# A minibinder against an HxlR-type helix-turn-helix protein

The target was an HTH hxlR-type domain-containing protein from Bacteroidota. Its site was a largely helical surface of hydrophobic side chains bordered by lysines.

Target sequence: MMQVTSKEQGALVVADVLEIIGGKWRGLILAKLCDGPKRFNELKLDLKKVTSSTLTKELRHLEELKMIERAVIQESPIIVEYRMTTHGASIKQLIYQIIEWGLEHRKKVIGEK

Starting binder, 65 residues: SPSSSSLIERLREAIELIENGDFDEAEDLLVEIVDEVDEDDEDDAIVSIFVAILALVIAIYRQNQ

Predicted complex (target, then binder):
Amino acid sequence: MMQVTSKEQGALVVADVLEIIGGKWRGLILAKLCDGPKRFNELKLDLKKVTSSTLTKELRHLEELKMIERAVIQESPIIVEYRMTTHGASIKQLIYQIIEWGLEHRKKVIGEK
Amino acid sequence: SPSSSSLIERLREAIELIENGDFDEAEDLLVEIVDEVDEDDEDDAIVSIFVAILALVIAIYRQNQ
Repeated sequence: MMQVTSKEQGALVVADVLEIIGGKWRGLILAKLCDGPKRFNELKLDLKKVTSSTLTKELRHLEELKMIERAVIQESPIIVEYRMTTHGASIKQLIYQIIEWGLEHRKKVIGEK
Repeated sequence: SPSSSSLIERLREAIELIENGDFDEAEDLLVEIVDEVDEDDEDDAIVSIFVAILALVIAIYRQNQ
């Protein structure tokens, strides 16, 4: 059983979540990886306007956050893919909860006959 | 003018595209919006959060087709 200690700790964990999804390109990167693993140049083409320098930095950051992983899938020539971790993919459950809450809220405001 | 409120209005446009099922157009607009975000502008930082949420909504809807 993890310990709930203080409201300051609760705010800090919320700030951690906002840092993940509040990075400029991070949400779009995660959304693209929901379709399956992608190579660097595939991500760069899919995002159209991101620079290579920015994409490198964001991927490294998401890897450090354990949201994605980098895998060498072939060594001759070297082929690298990026993919969602199980933890990273679980962010979709957060989005489902937002949607479910919003649907229930709409029913309470608009929806009873 | 080109301010945070202009980006927020374009987010509403992206929401309409998502509701119409125009996911490719919505995603293209989200890319344009996020490209214009100034990371050092506090008002623009909230735009990035909405872009992330909407991009993930699109990903969910695509998987349910």

Binder helix 2 lay across target W25 and L28, with acidic side chains facing target K32, K48 and K49, and the following loop met target K24. Binder helix 3 ran from target I21 past A31 to K92 and I95. Every structure and outcome here reflects how a prediction model saw the interface, and none was measured in a laboratory.

## The two contact helices

The first mutant, V34A+A52S+I60V, scored level with the starting design, which remained the current lead. Binder A34 kept target W25 but no longer reached K24 or L28, and binder V60 lost target Y96. The new hydroxyl of binder S52 hydrogen-bonded to the target backbone at I21 and G27. Gains and losses may have cancelled, or each may have mattered little.

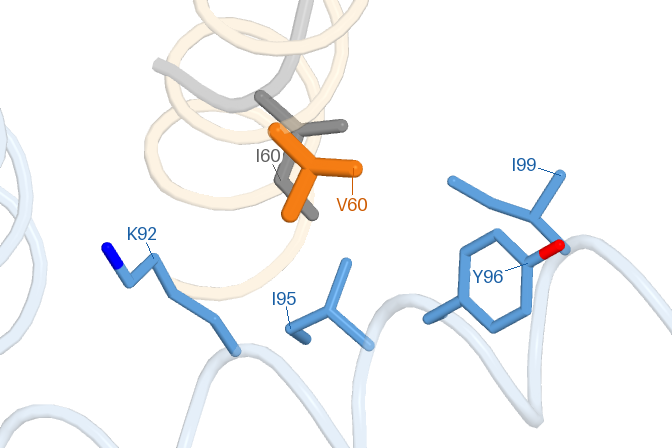
I60V beside target K92, I95, Y96 and I99, with the old side chain gray, the new one orange and target residues blue. Throughout, dashed lines are the polar contacts of just the one model drawn; the discussion ignores those that don't recur across predictions.

E16R+V31I+S48A outperformed the start in silico and became the current lead. In helix 2, isoleucine 31 kept valine's contacts with target W25, L28 and K49 and added L47 and K48. Binder residue 16, in helix 1, had no steady target contact either way, while binder A48 only grazed target G22, against which serine had rested. Fuller packing from isoleucine's extra carbon was a plausible cause, though it was not tested alone.

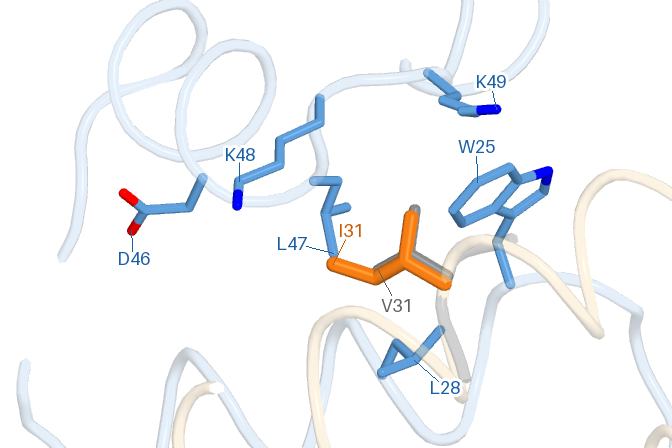
V31I among target W25, L28, L47, K48 and K49.

I31F+E39D+A59N scored far below the current lead. Binder F31 lost target W25 and K49, and the shorter D39 in the binder's loop scarcely reached target K24. In helix 3, N59 gained hydrogen bonds to target D35, K92 and the A31 backbone, but binder L56 lost target L30 and binder Q63 lost its bond to target C34. The larger residues may have displaced their neighbours.

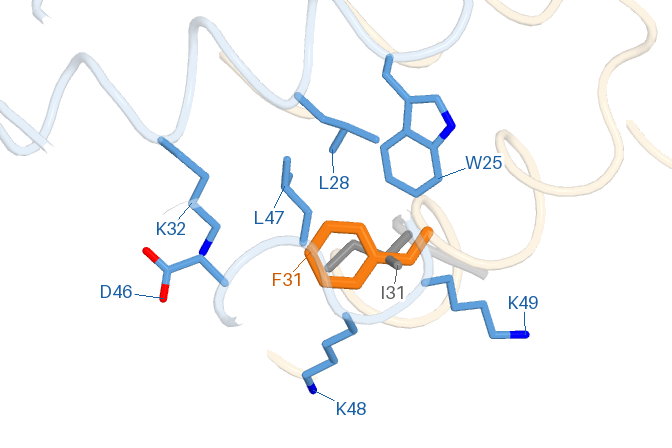
I31F with target W25, L28, K32 and D46 through K49.

I31F+D35F+I60W also underperformed by a wide margin. Binder F31 again lost target W25 and K49, this time touching K32. Binder F35 kept a backbone hydrogen bond to target K24 but gave up W25, and binder W60 left target K92 and I95 to lie against Y96 and I99. The repeated losses suggested that a rigid ring fitted position 31 less well than a branched aliphatic chain.

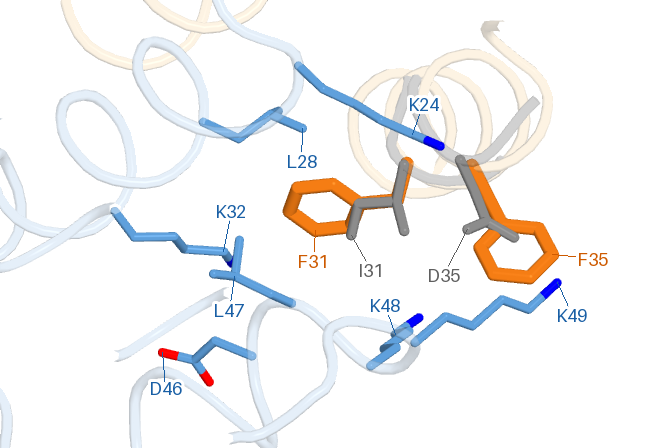
I31F and D35F near target K24, L28, K32, L47 and K49.

## Around target I21 and K24

E39L+A52S+V57T scored above the current lead, and all three mutations were carried forward. Binder L39 lay against target K24 as glutamate had, and leucine suits the hydrocarbon stem of a lysine. It also removed an acid that had sat near target E58 in the starting design. Binder S52 added a hydrogen bond to the target I21 backbone, and binder V34 gained a backbone hydrogen bond to target K24. Binder T57, like valine, only brushed target I95 and I99. Since A52S had also appeared in a mutant that merely tied, it could not take sole credit.

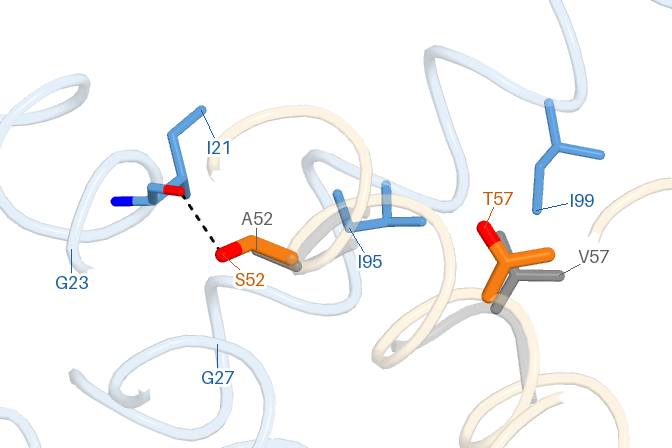
A52S and V57T with target I21, G23, G27, I95 and I99.

With D35Y+V37D+Q63M, the design underperformed the new lead. Binder D37 formed a salt bridge with target K24, but the backbone hydrogen bonds from binder positions 34, 35 and 37 to that lysine disappeared. In helix 3, M63 touched target C34 without replacing glutamine's hydrogen bonds to C34 and K92. A new charge pair apparently did not make up for those losses.

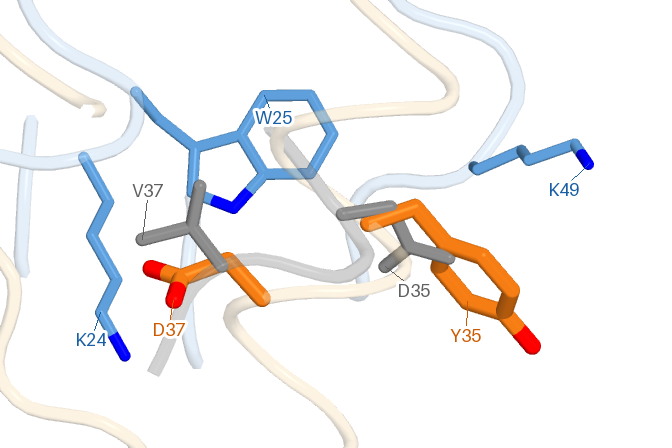
D35Y and V37D beside target K24, W25 and K49.

## The central hydrophobic surface and its neighbours

N20E+V34A+I60V came out about even with the current lead and was not kept. Binder position 20, in helix 1, made no steady contact before or after. Binder A34 held only target W25, while binder V60 retained target K92, I95 and Y96. As in the first mutant, smaller side chains at 34 and 60 seemed tolerable.

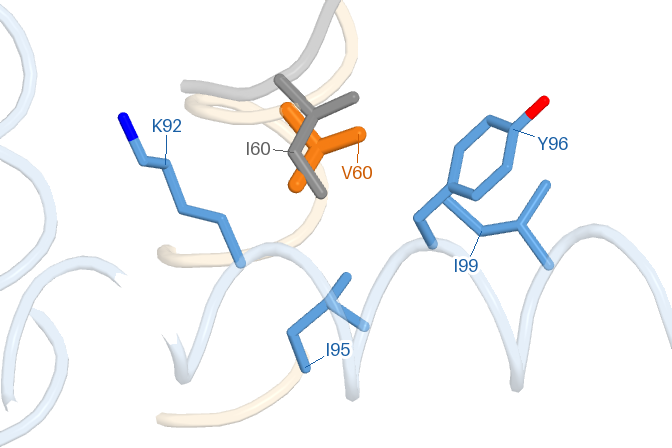
I60V against target K92, I95, Y96 and I99.

E27V+V34Y+L56Y fell far below the current lead. The model could not place this binder with confidence, so its contacts could not be read. Previously, binder E27 had paired with target K32, binder V34 had rested on target K24, W25 and L28, and binder L56 had nestled among target L30, A31, I91 and I95. The tyrosines may have crowded these sites, and valine could not supply the salt bridge.

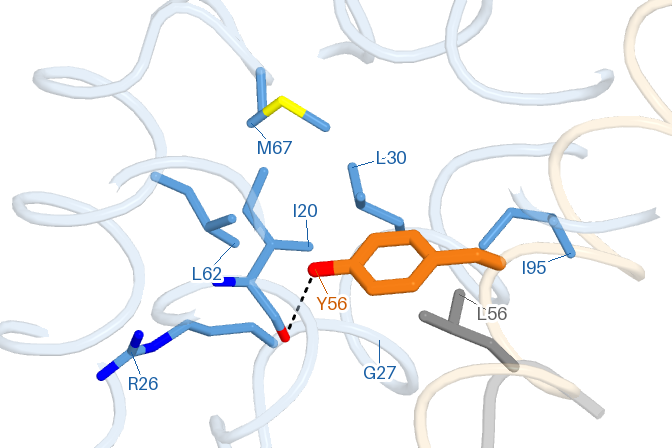
L56Y with target I20, R26, G27, L30, L62, M67 and I95.

D28E+I31V+V51A underperformed heavily in silico. Binder E28 lost the salt bridge that aspartate had made with target K48, binder V31 lost target K49, and A51 in helix 3 hardly reached target L28. Each mutation was chemically conservative, but together they probably loosened the fit around target L28 and the neighbouring loop.

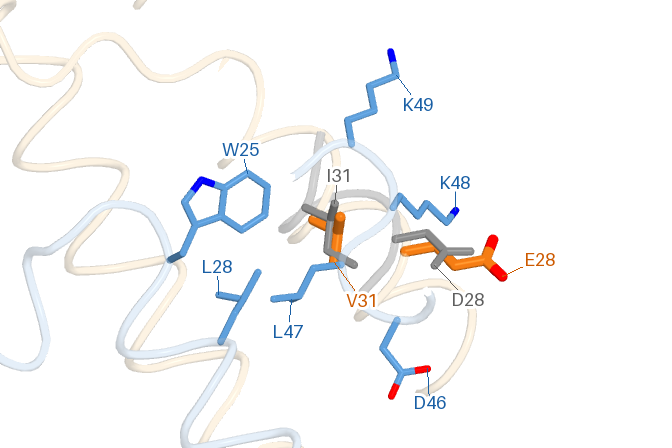
I31V and D28E near target W25, L28, L47, K48 and K49.

The mutant V34Y+S52L+I53S scored far below the current lead. No reliable binding arrangement emerged. Binder S52 had sat close to the target backbone at I21, where leucine may have lacked room, and binder I53 had offered a hydrophobic contact to target I95. Tyrosine in place of binder V34 was again a suspect, but the effects could not be separated.

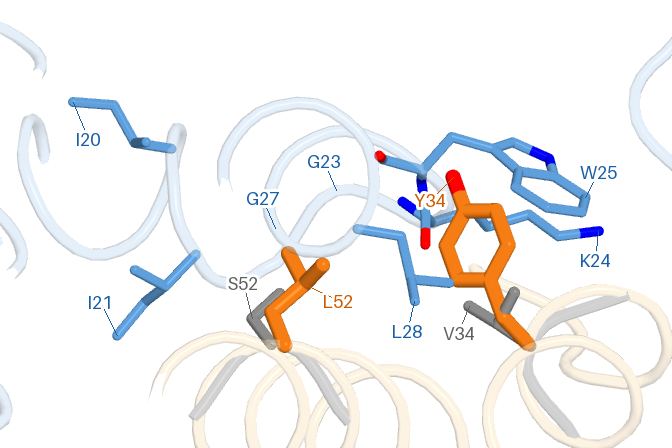
V34Y and S52L laid onto the earlier design's pose, near target I21, K24, W25, G27 and L28.

## The lysine rim

V34A+L39E+Q63E roughly matched the current lead, which stayed in place. Binder A34 lost target L28 but kept W25 and its backbone hydrogen bond to K24. Binder E39 bonded to the target K24 backbone while approaching the like-charged target E58. Binder E63 exchanged glutamine's hydrogen bonds for a salt bridge with target K92. These looked like fairly even trades.

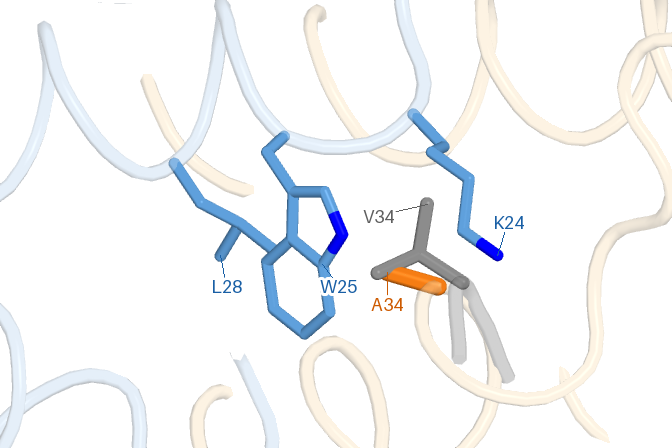
V34A beside target K24, W25 and L28.

D35W+V37E+A59M ended far below the current lead. Binder positions 35 and 37 lost their backbone hydrogen bonds to target K24, and E37 found no steady partner. Binder M59 kept alanine's contacts with target A31 and C34 and added K92, while binder I53 lost target I95. As with the earlier mutations at 35 and 37, a disturbed hold on target K24 was a likely cost.

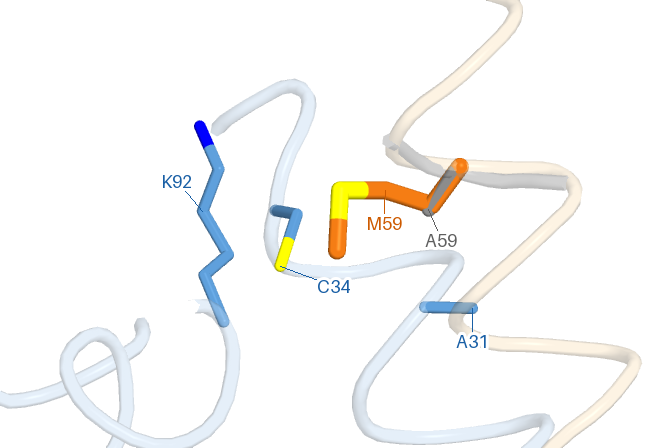
A59M next to target A31, C34 and K92.

E27R+D28E+I60V underperformed the current lead. Binder R27 switched its salt bridge from target K32 to D46, binder E28 kept the one to target K48, and binder V60 lost target Y96. Although binder D35 gained a salt bridge to target K49, both it and binder I31 lost target W25. Since V60 had been tolerated before, the altered charged residues may have shifted helix 2 at the expense of packing.

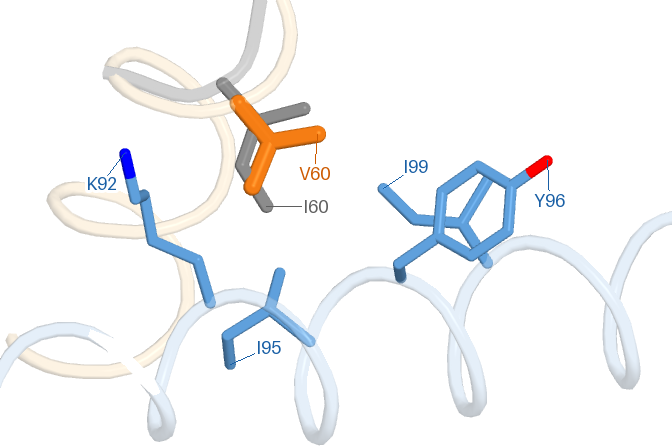
I60V with target K92, I95, Y96 and I99.

D28E+A48S+S52A likewise scored below the current lead. Binder E28 still paired with target K48. In helix 3, S48 gained a hydrogen bond to the target G22 backbone, while A52 lost the one to target I21. A hydroxyl may have been more useful at 52 than at 48, although the contacts alone did not explain the drop and D28E could have contributed.

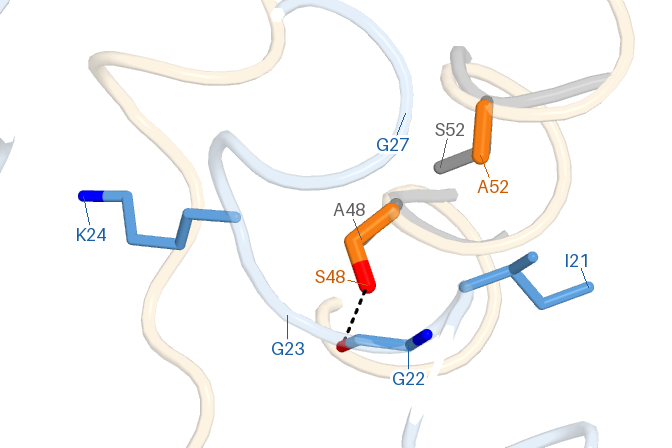
S52A and A48S along target I21 through K24 and G27.

## The helix 3 face, from target L28 to I95

E27N+L39I+L56M underperformed in silico. Neutral binder N27 lost the salt bridge to target K32, and binder M56 kept target A31 and I95 but missed L30 and I91. Binder I39 still touched target K24, though binder V34 lost its hydrogen bond there. Both the missing charge and the poorer fit of an unbranched methionine were plausible causes.

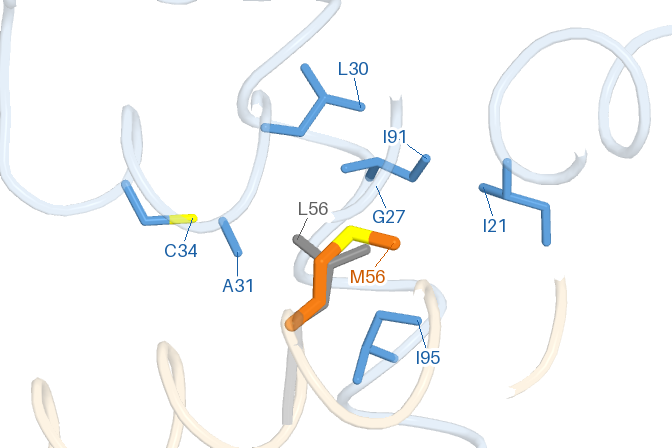
L56M among target L30, A31, C34, I91 and I95.

V34A+T57A+Q63E came in below the current lead. Binder A34 retained only target W25, binder E63 again paired with target K92, and binder A57 remained at the fringe of target I95 and I99. The similar mutant V34A+L39E+Q63E had tied, so the difference lay at binder position 39, 57 or both. The faint contacts at 57 offered no explanation.

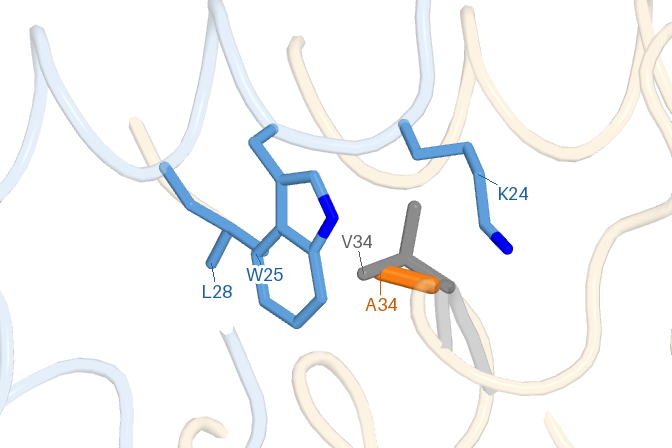
V34A with target K24, W25 and L28.

For L39Q+V51L+L56F, the result was far below the current lead. Binder Q39 still met target K24, binder L51 still met target L28, and binder F56 added target C34 to leucine's partners. Elsewhere, binder V34 lost its hydrogen bond to target K24, and binder D35 lost target W25. Extra bulk on helix 3 may have unseated helix 2, though these changes hardly explained so large a drop.

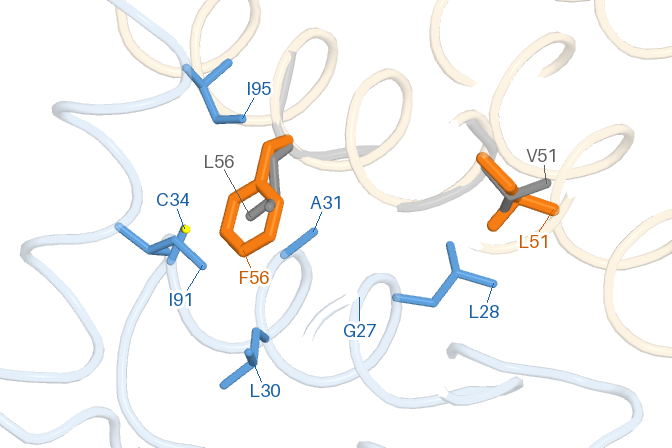
L56F and V51L against target L28, L30, A31, C34, I91 and I95.

D28Y+V34W+L56W underperformed severely. The binder's placement was too uncertain to interpret. Tyrosine at binder position 28 removed the acid that had paired with target K48, and tryptophans were probably too large for the spaces that binder V34 and L56 had occupied, in line with the other aromatic mutations there.

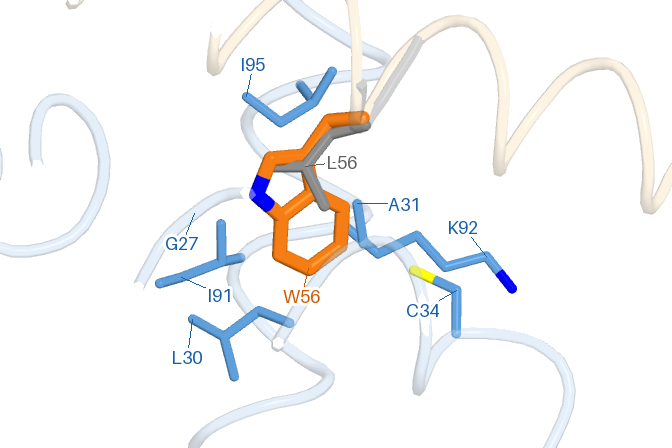
L56W near target L30, A31, C34, I91, K92 and I95.

## The interface as a whole

The best design was E16R+V31I+E39L+S48A+A52S+V57T, which combined the second and fifth mutants. It outperformed the start in silico, and its interface was predicted with confidence.

Final sequence: SPSSSSLIERLREAIRLIENGDFDEAEDLLIEIVDEVDLDDEDDAIVAIFVSILALTIAIYRQNQ

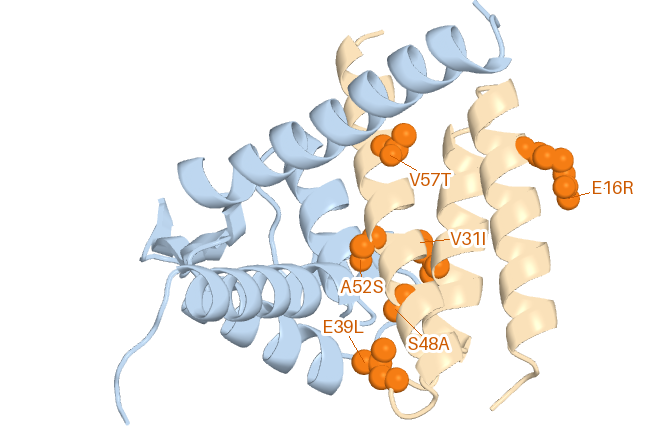
The final complex, with the target pale blue, the binder pale orange and side chains that differ from the start as orange spheres.

The predictions favored a binder with a core of modest aliphatic side chains: I31 against target W25, L28 and L47, V51 on target L28, and L56 among target L30, A31, I91 and I95. Binder position 34 generally accepted valine or alanine, and position 60 isoleucine or valine. Near the target backbone, the best design used small residues, with alanine at 48 and 59 and a serine at 52 that bonded to target I21.

Around that core, the predictions favored binder E27 and D28 opposite target K32 and K48, binder D35 and V37 holding target K24 through backbone hydrogen bonds, L39 alongside them, and a polar partner such as binder Q63 for target K92.

The clearest thing to avoid was aromatic bulk, since every mutant with a ring at binder position 31, 34, 35, 56 or 60 scored lower, usually by a wide margin. Because mutations always came in groups, these preferences remained inferences, but they pointed to a close aliphatic fit with the contacts to the surrounding lysines left intact.